Student: The target is a bacterial guanylate cyclase domain-containing protein, with this sequence: MAVPDENDDTPLSLRNSRATLDRLLDDMIETPDRMATLAETIEQVFCETRAVMVLDMSGFSRTTQRHGIAAFLLMVHQMKRLAMPEIEDKGGLLVKAEADNLYCLFDTTDDAVRAARAIVRQLKAANLILPEDRRLYASIGIGYGAVLNIDDEDLFGDEMNLACKLGEDIAARSEILLTEAARATLTLKTVETRPEQLSISGLALNYHMVL

The starting design is a 70-residue minibinder: SRRRRRRLLRALFSLLLRFIRAFLAGYNAGERRGGDDDDDAEEAFMASEEGLRAFIEEFLRFRREAREDS

The predicted pose of the binder on its target:
Amino acid sequence: MAVPDENDDTPLSLRNSRATLDRLLDDMIETPDRMATLAETIEQVFCETRAVMVLDMSGFSRTTQRHGIAAFLLMVHQMKRLAMPEIEDKGGLLVKAEADNLYCLFDTTDDAVRAARAIVRQLKAANLILPEDRRLYASIGIGYGAVLNIDDEDLFGDEMNLACKLGEDIAARSEILLTEAARATLTLKTVETRPEQLSISGLALNYHMVL
Amino acid sequence: SRRRRRRLLRALFSLLLRFIRAFLAGYNAGERRGGDDDDDAEEAFMASEEGLRAFIEEFLRFRREAREDS
Repeated sequence: MAVPDENDDTPLSLRNSRATLDRLLDDMIETPDRMATLAETIEQVFCETRAVMVLDMSGFSRTTQRHGIAAFLLMVHQMKRLAMPEIEDKGGLLVKAEADNLYCLFDTTDDAVRAARAIVRQLKAANLILPEDRRLYASIGIGYGAVLNIDDEDLFGDEMNLACKLGEDIAARSEILLTEAARATLTLKTVETRPEQLSISGLALNYHMVL
Repeated sequence: SRRRRRRLLRALFSLLLRFIRAFLAGYNAGERRGGDDDDDAEEAFMASEEGLRAFIEEFLRFRREAREDS
């Protein structure tokens, strides 16, 4: 059980946890008269409107094939050591780290973009002294919108799914891609973006590249 | 497979969020105007108590079945 934030006044019975979510959902089935009250509780406890950042270390699997799992794990560790200070400095929260991916929340798209650009710069600097087969690269997707945050361990929502697609599947090394919603909330005047489109099986995906 | 199951869970939780927020948006607006056309009927269902309850029943059933299969 994580220690609560000292400013957290949430009663234990309404604590953000999977068990609480399941109980609230069961209550909605059992007590339809309270549907609105229970839905409001779920929104208050679990729903946030935030910027989400997905950092993918894709490409490290070739390192595993050539140099073994230990080299892969070292590179993941080194990536996190370079990325975490930048995330924290911009007020971000690391929600989940899964093997070669980091999933983060920021209050604004501006903060997420600042963190992403700083991370890419730190990796480029580190790569000046790293051997070529140990160089660190990240691909980053950023979304903005409503997310369901369960226990600060899992994030769900349409913008989370889109950010995952941008960071894990579309972005090349060192690219920072924004969903349309994230771009719409970007207010930094010193950051230029370029609109992009990807067509897959007749379905268009619109996004923006940070320059 | 485990990869497919994770994608389905992500989709289900994303839908849960959509239903919760659609319901609350309709409830908080105080407007329950339905029946303009078929597109409005789908939106009205998602915002209705019946729609939210039906989704939650399926959501809980799916999660129970997924746990038993593991």

How does it sit on the target?

Tutor: It uses two helices. On the first, F13 and L17 lie against target strands, while I20, F23, L24 and Y27 follow the target helix around A39. On the second, L52, I56, F59 and L60 cover a hydrophobic patch including target L25, M28 and I29. All structures and effects on binding here are computed, not measured. Each mutant is made from, and compared with, the best design so far, called the reference.

Student: What do R21S and L60Y do to the binder's affinity?

Tutor: They lower it in the prediction. Y60 keeps leucine's contact with target L25, reaches I29 and hydrogen-bonds to D26 and the D22 backbone. S21, however, loses arginine's salt bridge to target E43 and its packing against A146. That loss may outweigh the gains, but neither replacement is tested alone.

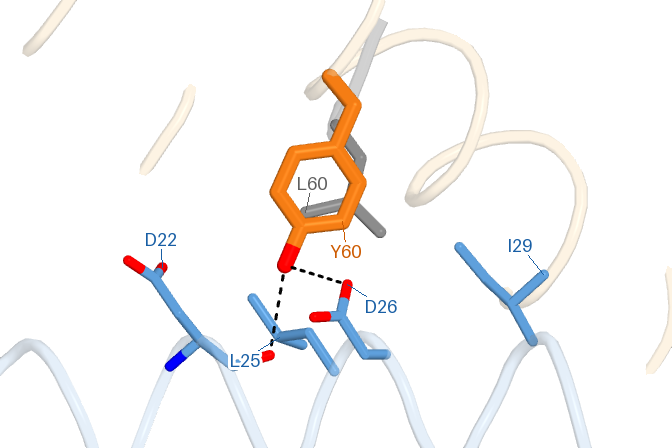
Binder L60Y beside target D22, L25, D26 and I29, with the old side chain gray, the new one orange and target residues blue. Each close-up shows one of several predicted models, with close polar atoms joined by dashes; the description keeps to bonds found in a majority of the models.

Student: What are F13Y and S14A likely to do to binding?

Tutor: Likely enhance it, so this mutant becomes the reference. Y13 still rests on target L148, I150 and F156 and adds a hydrogen bond to target R18. A14 gives up serine's hydrogen bonds but stays against target G157, and binder R10 gains a hydrogen bond to target Y103. Either replacement could be responsible.

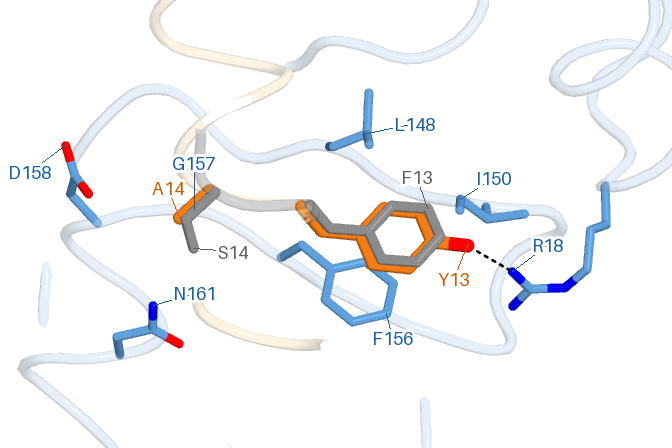
Binder F13Y and S14A among target R18, L148, I150, F156, G157, D158 and N161.

Student: If the L24M mutant were made, would it lose grip on the target?

Tutor: No, its predicted grip stays about the same, and the reference stands. Flexible methionine covers target A39, E40 and E43 as leucine does. Binder R21 loses its salt bridge to E43, apparently at little cost.

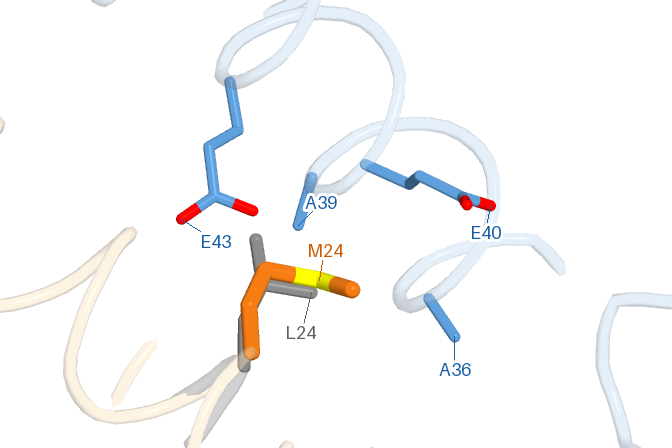
Binder L24M beside target A36, A39, E40 and E43.

Student: After E49D, L60E and R63Q, does the binder bind more or less avidly?

Tutor: Less avidly, the predictions suggest. Along the second helix, the shorter D49 hardly reaches target M35, and Q63 loses the salt bridge to target D22. E60 touches target I29 but trades packing on L25 and D26 for a negative charge near D26. Repulsion there plausibly contributes.

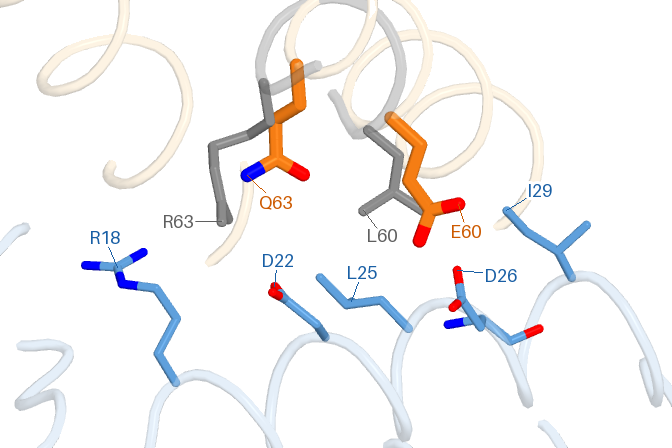
Binder L60E and R63Q near target R18, D22, L25, D26 and I29.

Student: How would you classify the effect of Y27V on affinity: enhancing, neutral or detrimental?

Tutor: Neutral, as modelled, so the reference keeps tyrosine. Y27 leans on target A36, whereas the smaller valine finds no lasting partner. That contact seems to contribute little.

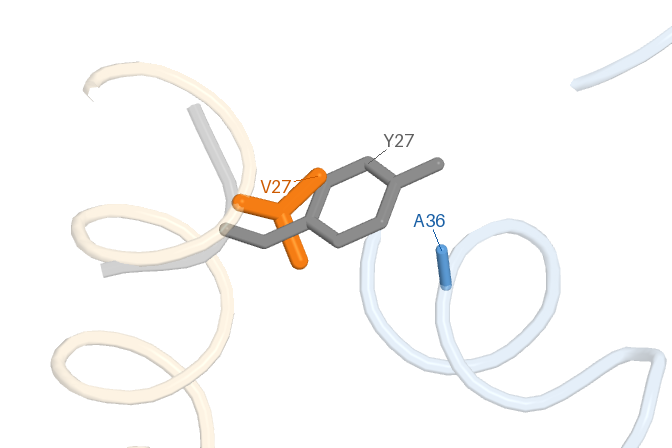
Binder Y27V beside target A36.

Student: What does L24F do to affinity?

Tutor: It lowers predicted affinity sharply. Phenylalanine still meets target E40 and E43 but loses A39, and binder I56 loses contact with target M28. Since methionine is tolerated, the likely trouble is a rigid ring that fits this spot poorly.

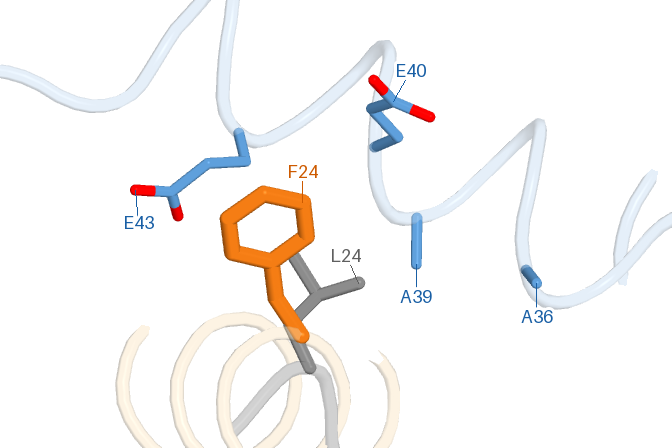
Binder L24F beside target A36, A39, E40 and E43.

Student: What are L16I, E57W and L60P likely to do to binding?

Tutor: They are expected to diminish it greatly. I16 and W57 keep their positions' target partners, L25 and I29 respectively, while P60 leaves L25 and D26 for I29. Proline lacks the backbone NH that helices use for hydrogen bonding, so it is the main suspect, though the other replacements may contribute.

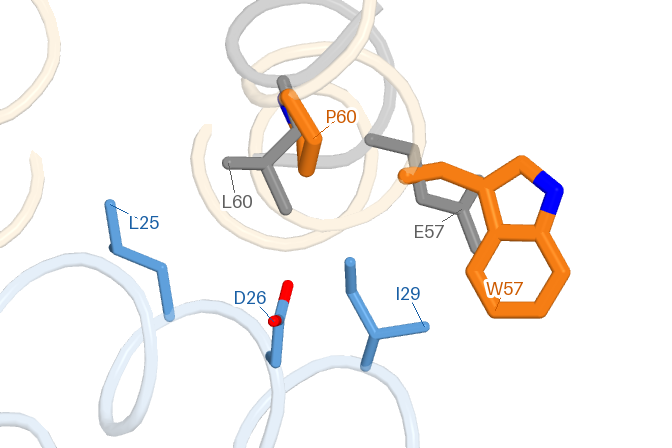
Binder L60P and E57W near target L25, D26 and I29.

Student: Would a mutant with R10M, Y13F and A14G lose grip?

Tutor: Yes, its computed grip loosens. M10 lies against target F156, M160, N161 and C164 but lacks the hydrogen bonds to Y103 and N161. F13 drops the hydrogen bond to target R18, and G14 only grazes target G157; glycine also tends to destabilize helices. New salt bridges from binder R6 and R7 to target E168 and D169 apparently fail to compensate.

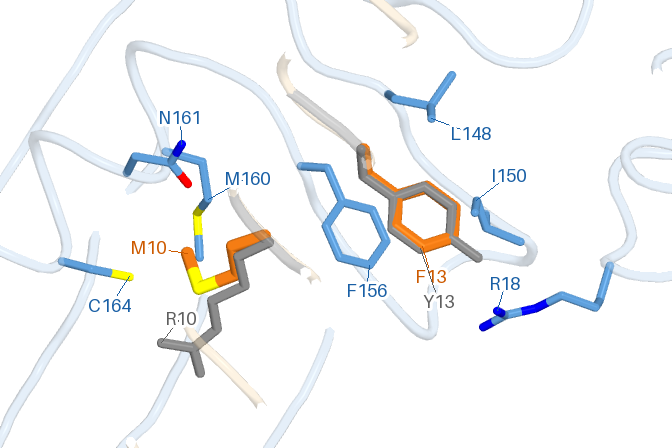
Binder R10M and Y13F among target R18, L148, I150, F156, M160, N161 and C164.

Student: After I56E, does the binder bind more or less avidly?

Tutor: Far less avidly, by prediction. Isoleucine covers target L25, M28 and I29, while glutamate retains only I29. Neighbouring contacts shift too: some form, but binder L52, E57 and L60 each lose a hold on this patch. Placing a charge on so hydrophobic a surface is probably costly.

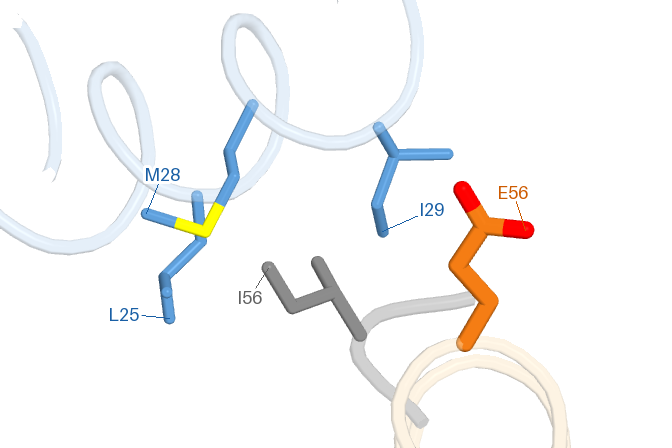
Binder I56E beside target L25, M28 and I29.

Student: Are R21D, R53K and R63M together enhancing, neutral or detrimental?

Tutor: Strongly detrimental in the prediction. The mutant cannot be placed reliably, so its contacts are unknown. In the reference, R21 and R63 pair with target E43 and D22, while R53 touches target M35 and hydrogen-bonds to the I29 backbone. Removing positive charges and adding an acid near this acidic surface might explain the drop.

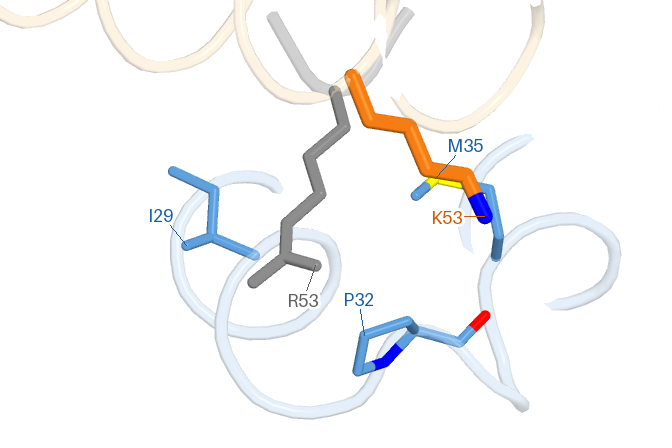
Binder R53K near target I29, P32 and M35, with the mutant overlaid on the reference's pose.

Student: What do A14I, L24F and Y27K do to affinity?

Tutor: They lower modelled affinity a great deal. I14 reaches target F156 as well as G157, and K27 keeps target A36, but F24 again misses A39. Among other shifts, binder R10 loses its hydrogen bond to target Y103. L24F does badly alone and could suffice here, leaving the other two hard to judge.

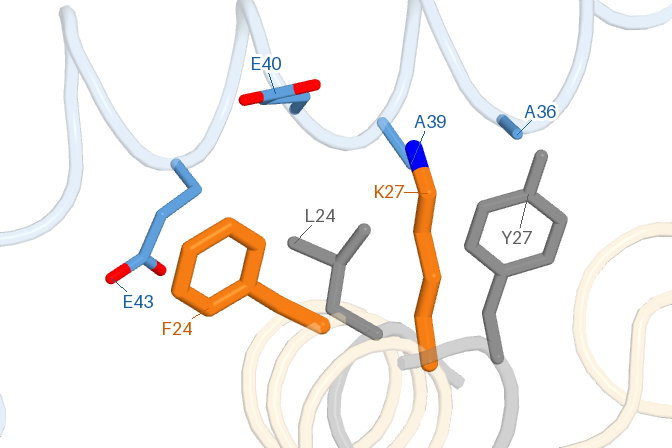
Binder L24F and Y27K beside target A36, A39, E40 and E43.

Student: What's N28R likely to do to binding?

Tutor: Likely enhance it, according to the prediction, and R28 joins the reference. On the first helix, asparagine only brushes target E40, whereas arginine forms a salt bridge with target E43. Its length and positive charge seem suited to this acidic stretch.

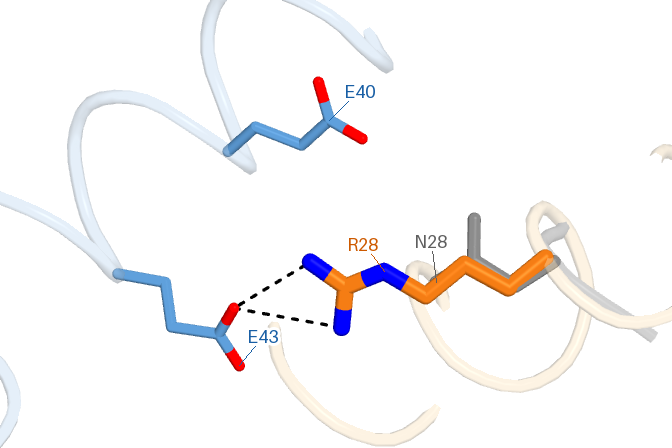
Binder N28R beside target E40 and E43.

Student: With R21K, L60F and R67E, would the binder lose grip?

Tutor: No, its predicted grip tightens, and all three carry forward. F60 extends leucine's coverage of target L25 and D26 to D22 and I29. E67 pairs with target R18, where R67 scarcely met target D22. K21 forms a salt bridge with target E43, while R21 in the outgoing reference only rests on A146. Binder Y13 loses its hydrogen bond to target R18, and no single replacement can claim the net gain.

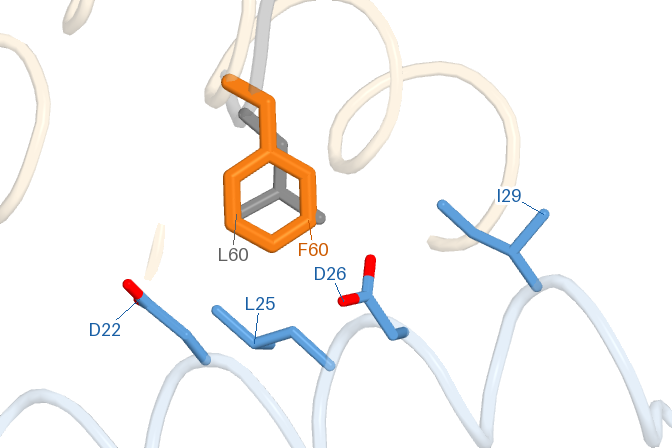
Binder L60F beside target D22, L25, D26 and I29.

Student: After Y13N, is binding more or less avid?

Tutor: Much less avid, as computed. Asparagine keeps target F156 but loses L148 and I150, and binder R10 loses its backbone hydrogen bond to target N161. A small polar side chain apparently cannot stand in for a ring on these hydrophobic strands.

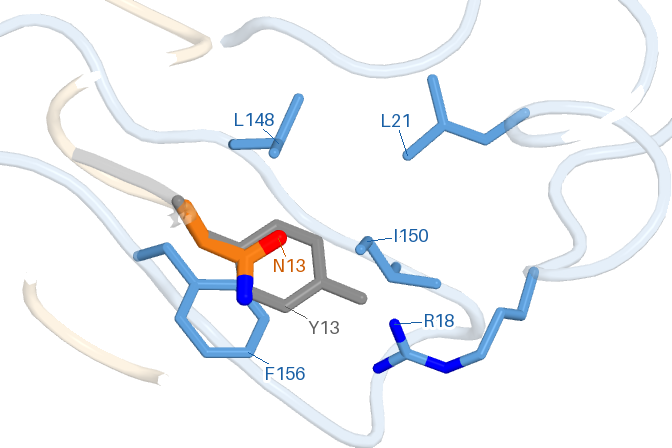
Binder Y13N among target R18, L21, L148, I150 and F156.

Student: How would you classify A11D with F23Y: enhancing, neutral or detrimental?

Tutor: Neutral by prediction, so neither is kept. D11 hydrogen-bonds to target N161, which alanine hardly reaches. Y23 preserves the packing on target M35, A36 and A39 and adds a hydrogen bond to the A36 backbone. Binder R10 loses its bond to N161, but the contacts don't clearly explain the lack of gain.

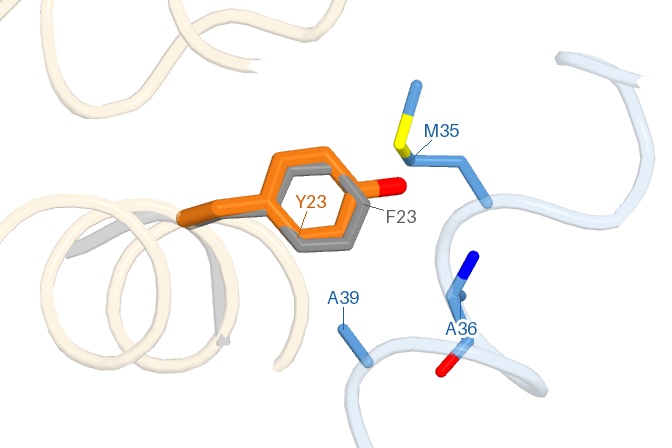
Binder F23Y beside target M35, A36 and A39.

Student: Which design is best overall?

Tutor: The one carrying F13Y, S14A, R21K, N28R, L60F and R67E. It is predicted to bind far better than the start, with a confidently modelled interface. Its sequence is: SRRRRRRLLRALYALLLRFIKAFLAGYRAGERRGGDDDDDAEEAFMASEEGLRAFIEEFFRFRREAEEDS

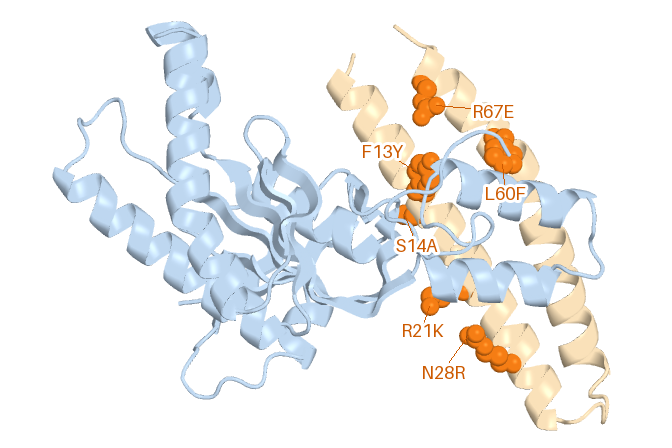
The final complex, with the target pale blue, the binder pale orange and side chains that differ from the start as orange spheres.

Student: So what does this target want from a binder?

Tutor: The predictions favor two hydrophobic anchors: an aromatic ring at binder position 13 against target L148, I150 and F156, and a nonpolar residue such as isoleucine at 56 against target L25, M28 and I29. Position 24 suits leucine or methionine, while 27 is forgiving.

Around these, they favor complementary charges, most clearly arginine at 28 facing target E43. Combined replacements give less direct support for binder R10, A14 and F60, for positive residues at 21 and 63 facing target E43 and D22, and for glutamate at 67 facing target R18.

They argue against a small polar residue at 13, phenylalanine at 24 and an acid at 56, and probably against an acid at 21 or 60 and proline at 60. Extra hydrogen bonds alone don't ensure better predicted binding.